Researcher: The target is an AraC family ligand binding domain-containing protein from Oenococcus oeni, possibly just one domain of it. The binder is a nanobody.

Target sequence: VLDWNLNFFGGHTQKVDDTWIVPLNKHQAFELIFVVNGQEIVNFEHDSYLLNSGDFVLIPPGFIHTVSALKNLTYFCFHFDIDDPSFVVGLIQNSPIYFPKDSSVNQEITPIIEDMNKMISSKVYSFEDKMNLQIYLSKMLLKFNSLINKQPTVIGSSQSKYAKTISEMIKNEFNDHGLYFATRFLNGPDNQKIQV

Starting nanobody: QVQLVESGGGLVQAGDSLRLACAASGITGSIIFMGWFRQAPGKEREYIARIYWNIGTTYYADSVKGRYTISRDNAKNTAYLQMNSLKPEDTANYYCAAMSFGSSSSSNKLYDYWGQGTQVTVSS

The two are predicted to dock like this:
């Protein structure tokens, strides 16, 4: 029996110019940012990632970040949560944040991301549209789980940053359910990119 | 207390070079980027360059591309702006700005810290 909720909070594709910078923010949902064209830099406290066309990042809940365009940028992003603590903690511990175009995980996931992008628009969504988005999100998460568990460790030197982040989540005073922190914050306010 | 201190401004002739420095003190947390704006009298403030601290990536506005170079010294929390082939149109008050992870997370401000400015005057 299913005992979790999988929520899609929306997404968009946006064109921005090379002066676009988003202030520091955090949110209780996962965020995926995929670069369609141009360049984007994604900054965390101790690490930064330069994204070119076809690159994406998966930002875990609660990670403080800021993004900016370095070239005229078209990006697709969306937010989601799942209230399965084992999955959320496992992803934070074992996944990189950054997936360059030439990585095996990127190549397997990107077709799903691109199909989701085609389905998302500023139009009114039918029941079928909503159901199909849920199906594609589920396919993406299932594929992520399989690919991450089969990869030897996360790419690069990000593991110490993940461990620090998990320690900080625990120090935020979750009692004997320190892992529950992520599920309590998954339904936070919708975050939007803003232009300066 | 957080301070950005610009230095290196002055009066120069067209075609000359000038190097500005922006030294940061009292910043808590990691610097995300430092950058430069300029404002000529009666005109809107113009964004001209920035450098991202972790990976050294740079951005330049079209108006200065090819003539200005931004660089950093992480150990001194200092950014430098090398300005070459200066034109009278470059005459402005030059401001340094920075964003850091030590700033208030609730502010939604794009640039957390600003310097007082340094004047650059280019005579023909």

Where is the site?

Modeller: It spans strand residues of the target, including I41, N43 and T66, and loops around D18 to L24, F44 to D47 and L70. Numbering is sequential along each chain, with no antibody scheme. All structures and outcomes here are computed predictions, not measurements.

Researcher: In the binder's CDR2, R50 hydrogen-bonds to the backbone of target D18 and A69 and rests on I21. In CDR3, S103 and K109 graze target L24 and P23. Does R50I/S103V/K109L retain less affinity than the starting design?

Modeller: Yes, far less is predicted, and no reliable pose emerges. Isoleucine cannot make arginine's hydrogen bonds, though any of the three changes could contribute.

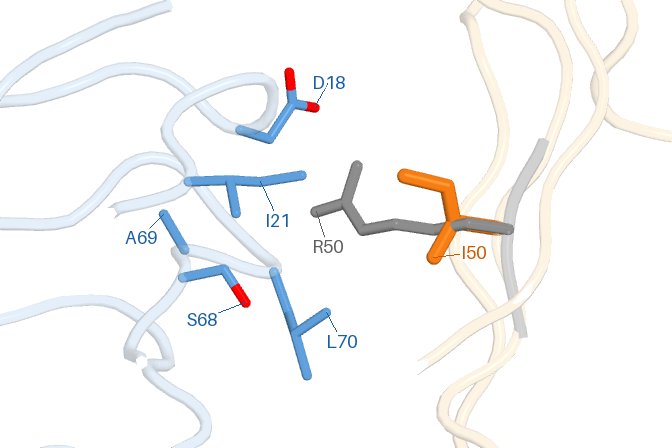
R50I laid onto the earlier pose near target D18, I21 and A69, with the old side chain gray, the new one orange and target residues blue. Here and below, any dashes link polar atoms that lie close in one sampled model; the text follows the consensus of the predictions, so the two can differ.

Researcher: Binder Y52 lies against target I41, N43 and L70 and hydrogen-bonds to S68, while T57 touches L70. Does R50K/Y52A/T57I hurt or help?

Modeller: It hurts predicted binding badly, again leaving no dependable pose. Losing the ring and shortening residue 50 are both plausible causes.

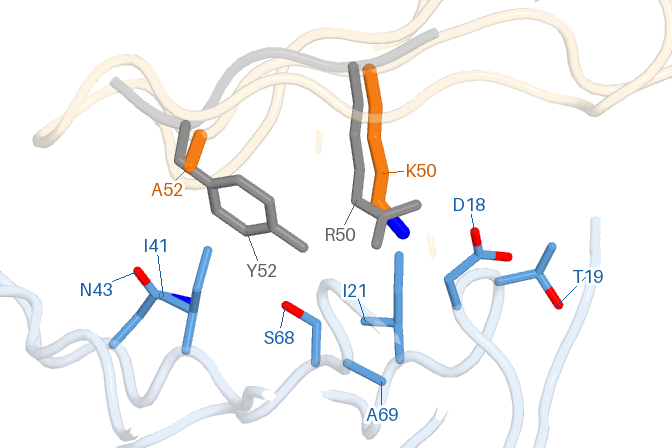
R50K and Y52A near target D18, I41, S68 and A69.

Researcher: Tell me if R50Y alone, replacing that backbone-bonding arginine, compromises binding.

Modeller: Yes, severely in the prediction, with the placement uncertain. A rigid ring probably cannot reach both backbone sites as arginine's long, branched donor group does.

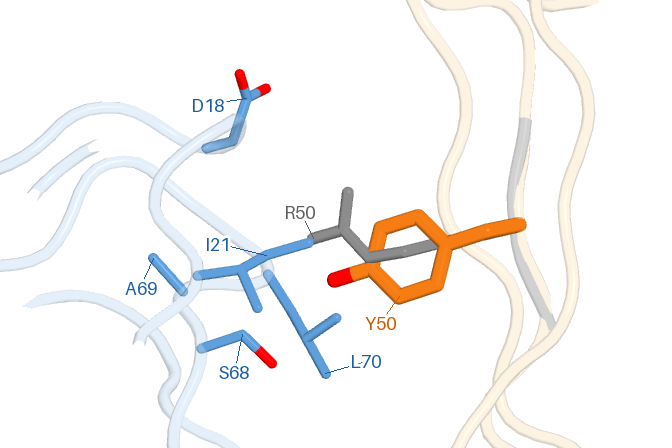
R50Y laid onto the earlier pose near target D18, I21 and A69.

Researcher: M99 in CDR3 sits against target T66. Is M99R an improvement?

Modeller: Yes, a predicted improvement, and it becomes the running best. R99 only brushes target P23 and L24, and binder R50 loses its bond to D18, so the contacts don't explain the gain.

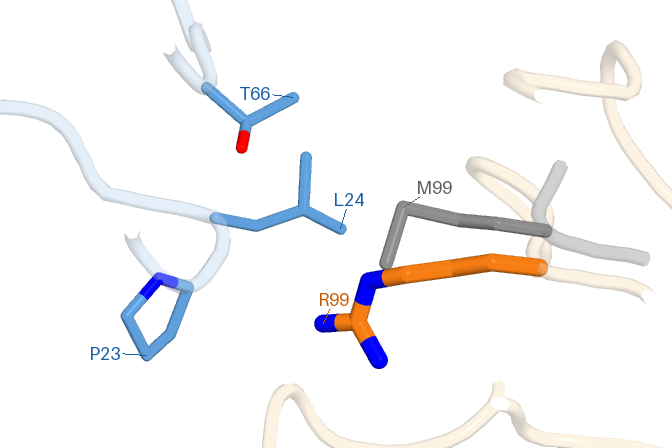
M99R near target P23, L24 and T66.

Researcher: I32 in CDR1 nestles against target L24, N43 and T66. Is binding better after I32N, or not?

Modeller: Not. It is predicted to be much worse. Asparagine hardly reaches N43 and T66, suggesting this spot needs nonpolar bulk despite those polar neighbours.

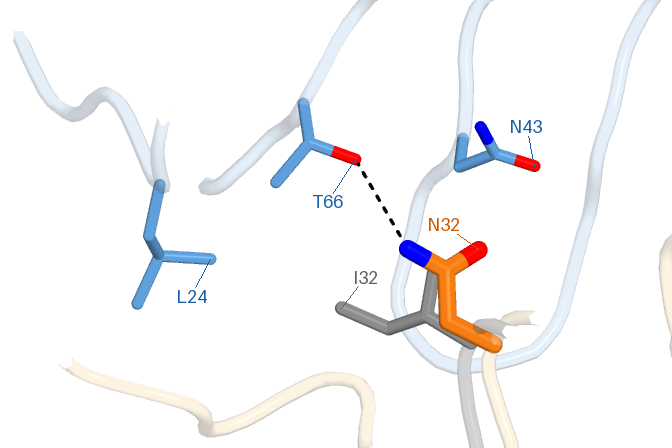
I32N near target L24, N43 and T66.

Researcher: In CDR3, S100 skims target L24, while G102 and K109 make no lasting contact. Is S100L/G102D/K109E worth synthesizing for tighter binding?

Modeller: Likely yes: the predicted gain is large, making this the running best. L100 has no steady contact, and D102 and E109 just graze target L24 and I21. Elsewhere, binder R50 regains its D18 bond, Y59 bonds to the L70 backbone and R99 meets I21, although I32 leaves T66 and Y52 leaves N43. The changes may settle the loop, but none can be credited individually.

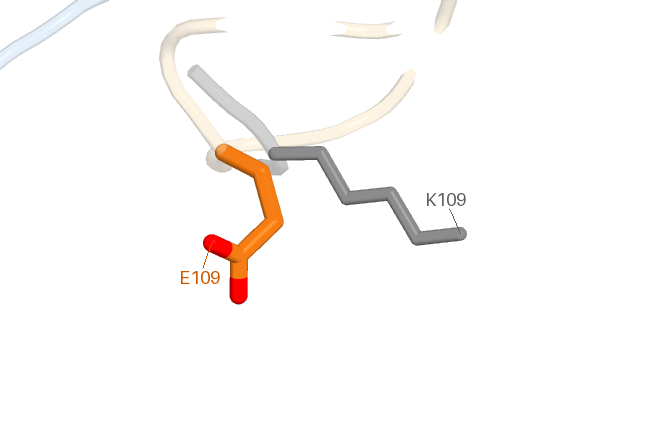
K109E, with the old binder laid onto the new pose and no target residue close enough to draw.

Researcher: F101 in CDR3 contacts target L24, F44, E45, I64 and T66. Does F101L retain less affinity than the running best?

Modeller: Yes, much less is expected, and no convincing pose remains. Leucine is hydrophobic too, but probably too small to replace the ring across this patch.

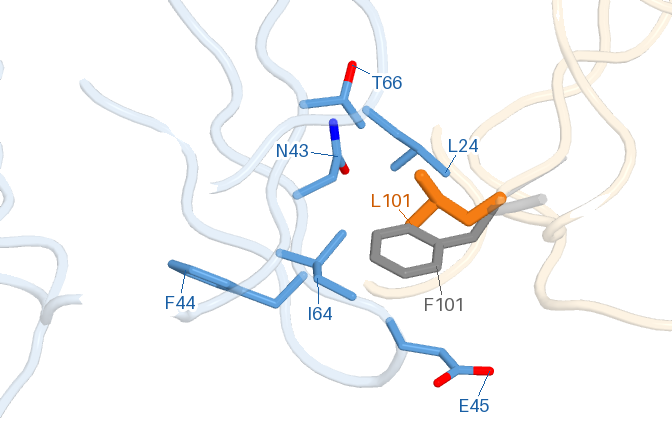
F101L laid onto the earlier pose near target L24, F44, E45, I64 and T66.

Researcher: Binder D102 only brushes target L24. Does D102N hurt or help?

Modeller: It hurts predicted binding greatly. N102 brushes L24 just the same, yet binder R50 loses its D18 bond, F101 leaves T66 and N108 leaves P23. The negative charge may support the loop's shape, though the local contact offers no explanation.

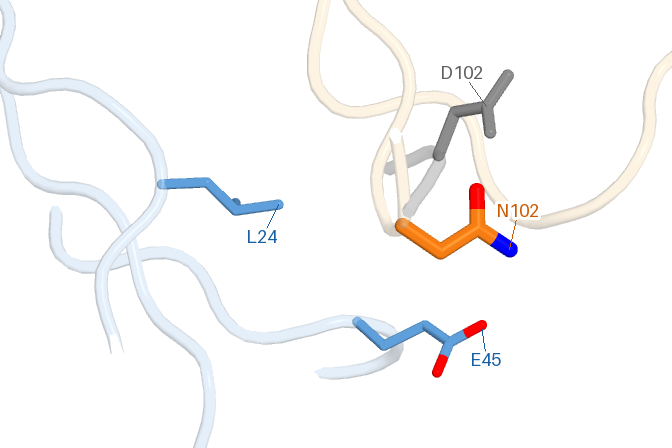
D102N near target L24 and E45.

Researcher: In CDR2, I55 touches target S48, while Y59 hydrogen-bonds to D18 and the L70 backbone and leans on both. S106 in CDR3 grazes P23. Does I55F/Y59V/S106I compromise binding?

Modeller: Yes, predicted binding falls. F55 spreads over target I41, S48, Y49 and L50, and I106 reaches L24. However, V59 only rests on D18, the pose shifts, and binder R50 loses its A69 bond. The added packing may not repay the lost hydrogen bonds.

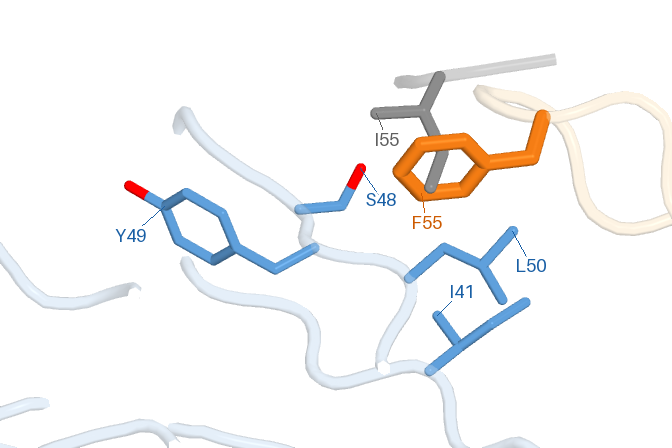
I55F near target I41, S48, Y49 and L50.

Researcher: L110 in CDR3 lies on target T19 and I21. Is L110E an improvement?

Modeller: No, a large predicted step backward. E110 keeps only I21, and binder R50 loses both backbone bonds. A carboxylate probably sits poorly beside nonpolar I21 and acidic D18.

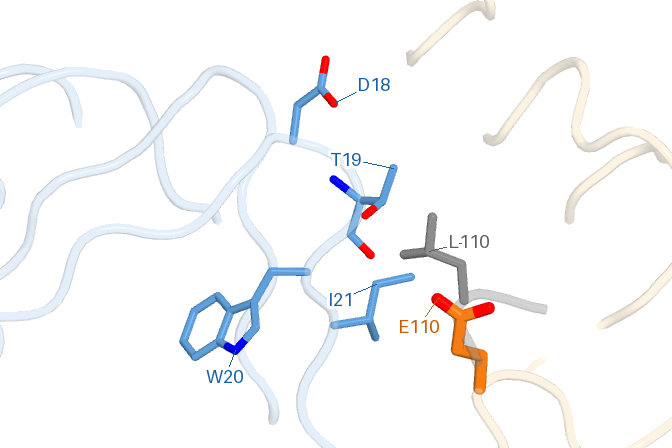
L110E near target D18, T19, W20 and I21.

Researcher: Binder I32 now touches target N43, T57 touches I41, and S107 skims I21 and P23. Is binding better after I32S/T57V/S107V?

Modeller: No, far worse in the model. V57 keeps I41 and V107 meets W20 and I21, but S32 scarcely reaches N43 and T66. That echoes I32N, although this mutant doesn't isolate the cause.

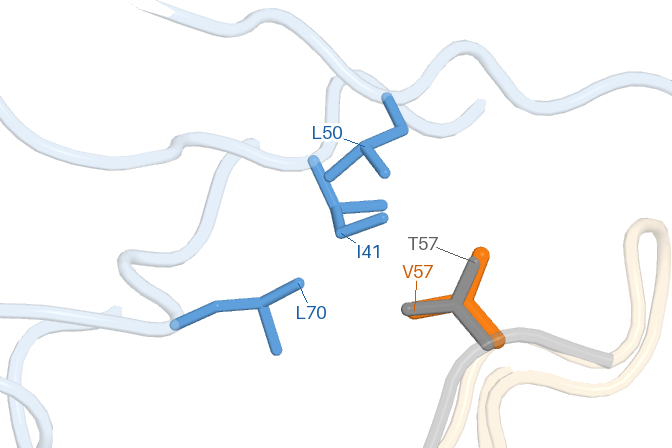
T57V near target I41, L50 and L70.

Researcher: Binder R50 holds the backbone of target D18 and A69. Is R50K alone worth synthesizing?

Modeller: No, it is predicted to bind far worse. K50 merely grazes D18, and binder N54 and T57 also lose contacts. Positive charge seems insufficient without arginine's reach and multiple donors.

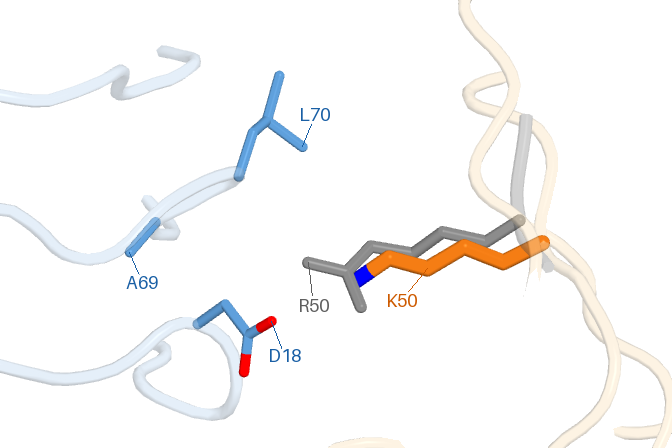
R50K near target D18, A69 and L70.

Researcher: Y111 in CDR3 has no steady target contact. Does Y111F retain less affinity?

Modeller: No, it is predicted to hold more, and becomes the running best. F111 makes no steady contact either, and binder Y59 loses its L70 backbone bond. The contacts don't show why removing the hydroxyl helps.

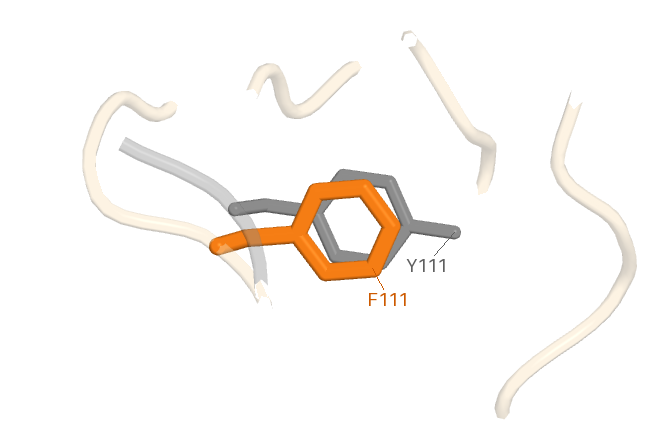
Y111F, with no target residue close enough to draw.

Researcher: Binder T57 rests on target I41. Does T57W hurt or help?

Modeller: It hurts, by a wide predicted margin. W57 lies on L70 instead, while binder R50 loses both backbone bonds and Y59 its D18 bond. The bulky ring probably pushes its neighbours out of position.

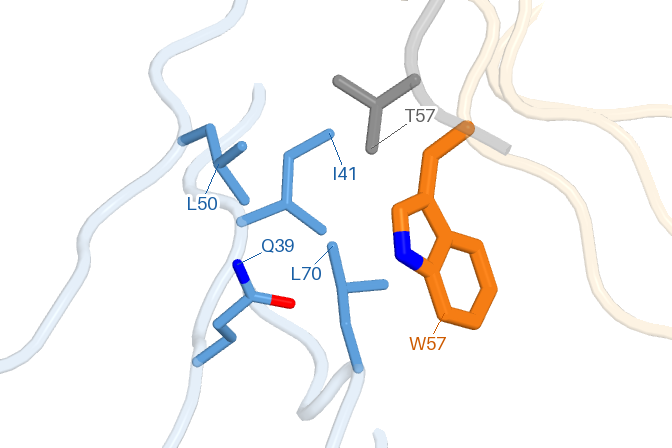
T57W near target I41, L50 and L70.

Researcher: Tell me if L110I, replacing the leucine on target T19 and I21, compromises binding.

Modeller: Yes, predicted binding drops, though less than with glutamate. I110 only skims both residues. Branching closer to the backbone likely spoils the fit, so shape matters alongside hydrophobicity.

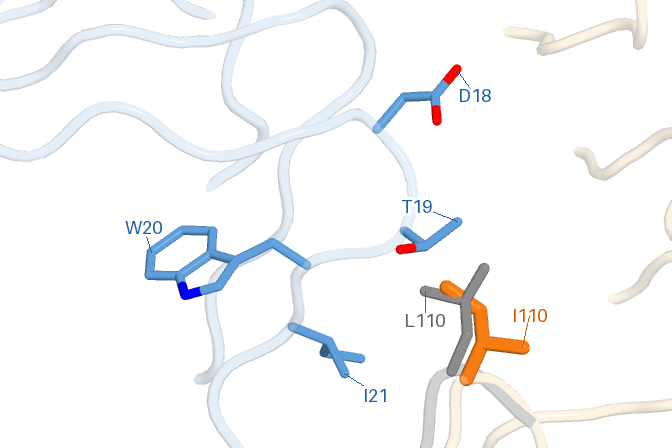
L110I near target T19 and I21.

Researcher: Binder Y52 contacts target I41 and L70 and bonds to S68, E109 grazes I21, and L110 covers T19 and I21. Is Y52S/E109I/L110H an improvement?

Modeller: No, a big step backward is predicted. H110 touches I21 and bonds to its backbone, but I109 has no steady contact, and S52 hardly reaches I41 and N43. Losing tyrosine's ring and S68 bond may outweigh the new bond, but the effects can't be separated.

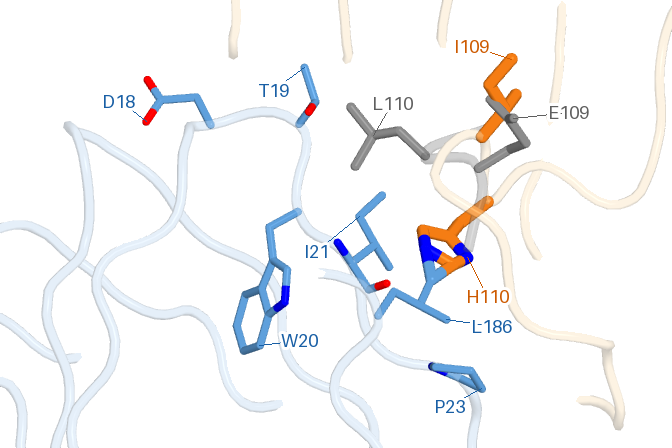
L110H and E109I near target T19, W20, I21 and P23.

Researcher: S30 in CDR1 brushes target E45 and H46. Binder Y59 bonds to D18 and lies along D18, L70 and K71, and F101 spans L24, F44, E45, I64 and T66. Is binding better after S30G/Y59V/F101L?

Modeller: No, it is predicted to be much worse. G30 just grazes E45 and V59 just grazes L70. L101 keeps most of the patch and adds H65 but loses L24, while binder R50 loses both backbone bonds. Shrinking the two aromatics is the likely cost.

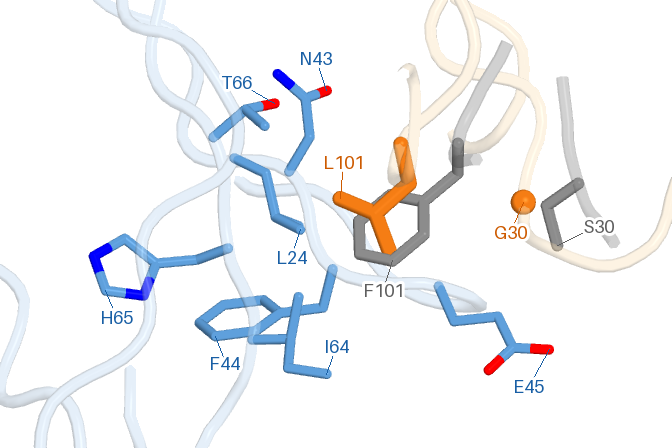
F101L and S30G near target L24, F44, E45, I64 and T66.

Researcher: Which design comes out best?

Modeller: The one carrying M99R/S100L/G102D/K109E/Y111F. It is predicted to bind far better than the start, with a confidently modelled interface that includes a salt bridge from framework D62 to target K71.

Final nanobody: QVQLVESGGGLVQAGDSLRLACAASGITGSIIFMGWFRQAPGKEREYIARIYWNIGTTYYADSVKGRYTISRDNAKNTAYLQMNSLKPEDTANYYCAARLFDSSSSSNELFDYWGQGTQVTVSS

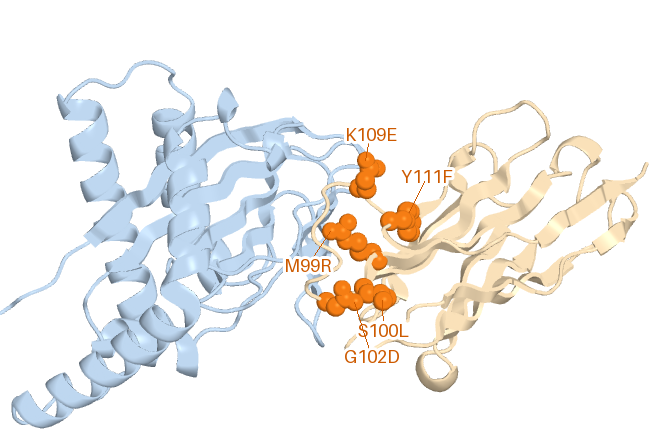
The whole final complex, with the target pale blue, the binder pale orange and side chains that differ from the start as orange spheres.

Researcher: So what does this target want from a binder?

Modeller: The predictions favor arginine at binder position 50 for the backbone of target D18 and A69, phenylalanine at 101 for the patch around F44 and I64, leucine at 110 on T19 and I21, and isoleucine at 32 against N43. Tyrosines at 52 and 59 supply packing and hydrogen bonds to target S68 and D18, though neither was changed alone.

The gains come from CDR3 positions with little direct contact, favoring R99, F111 and the L100/D102/E109 set, where aspartate at 102 clearly beats asparagine. The predictions argue against replacing binder R50, shrinking the contacting aromatics, putting polar side chains at 32 or an acid at 110, and crowding 57 with a large ring.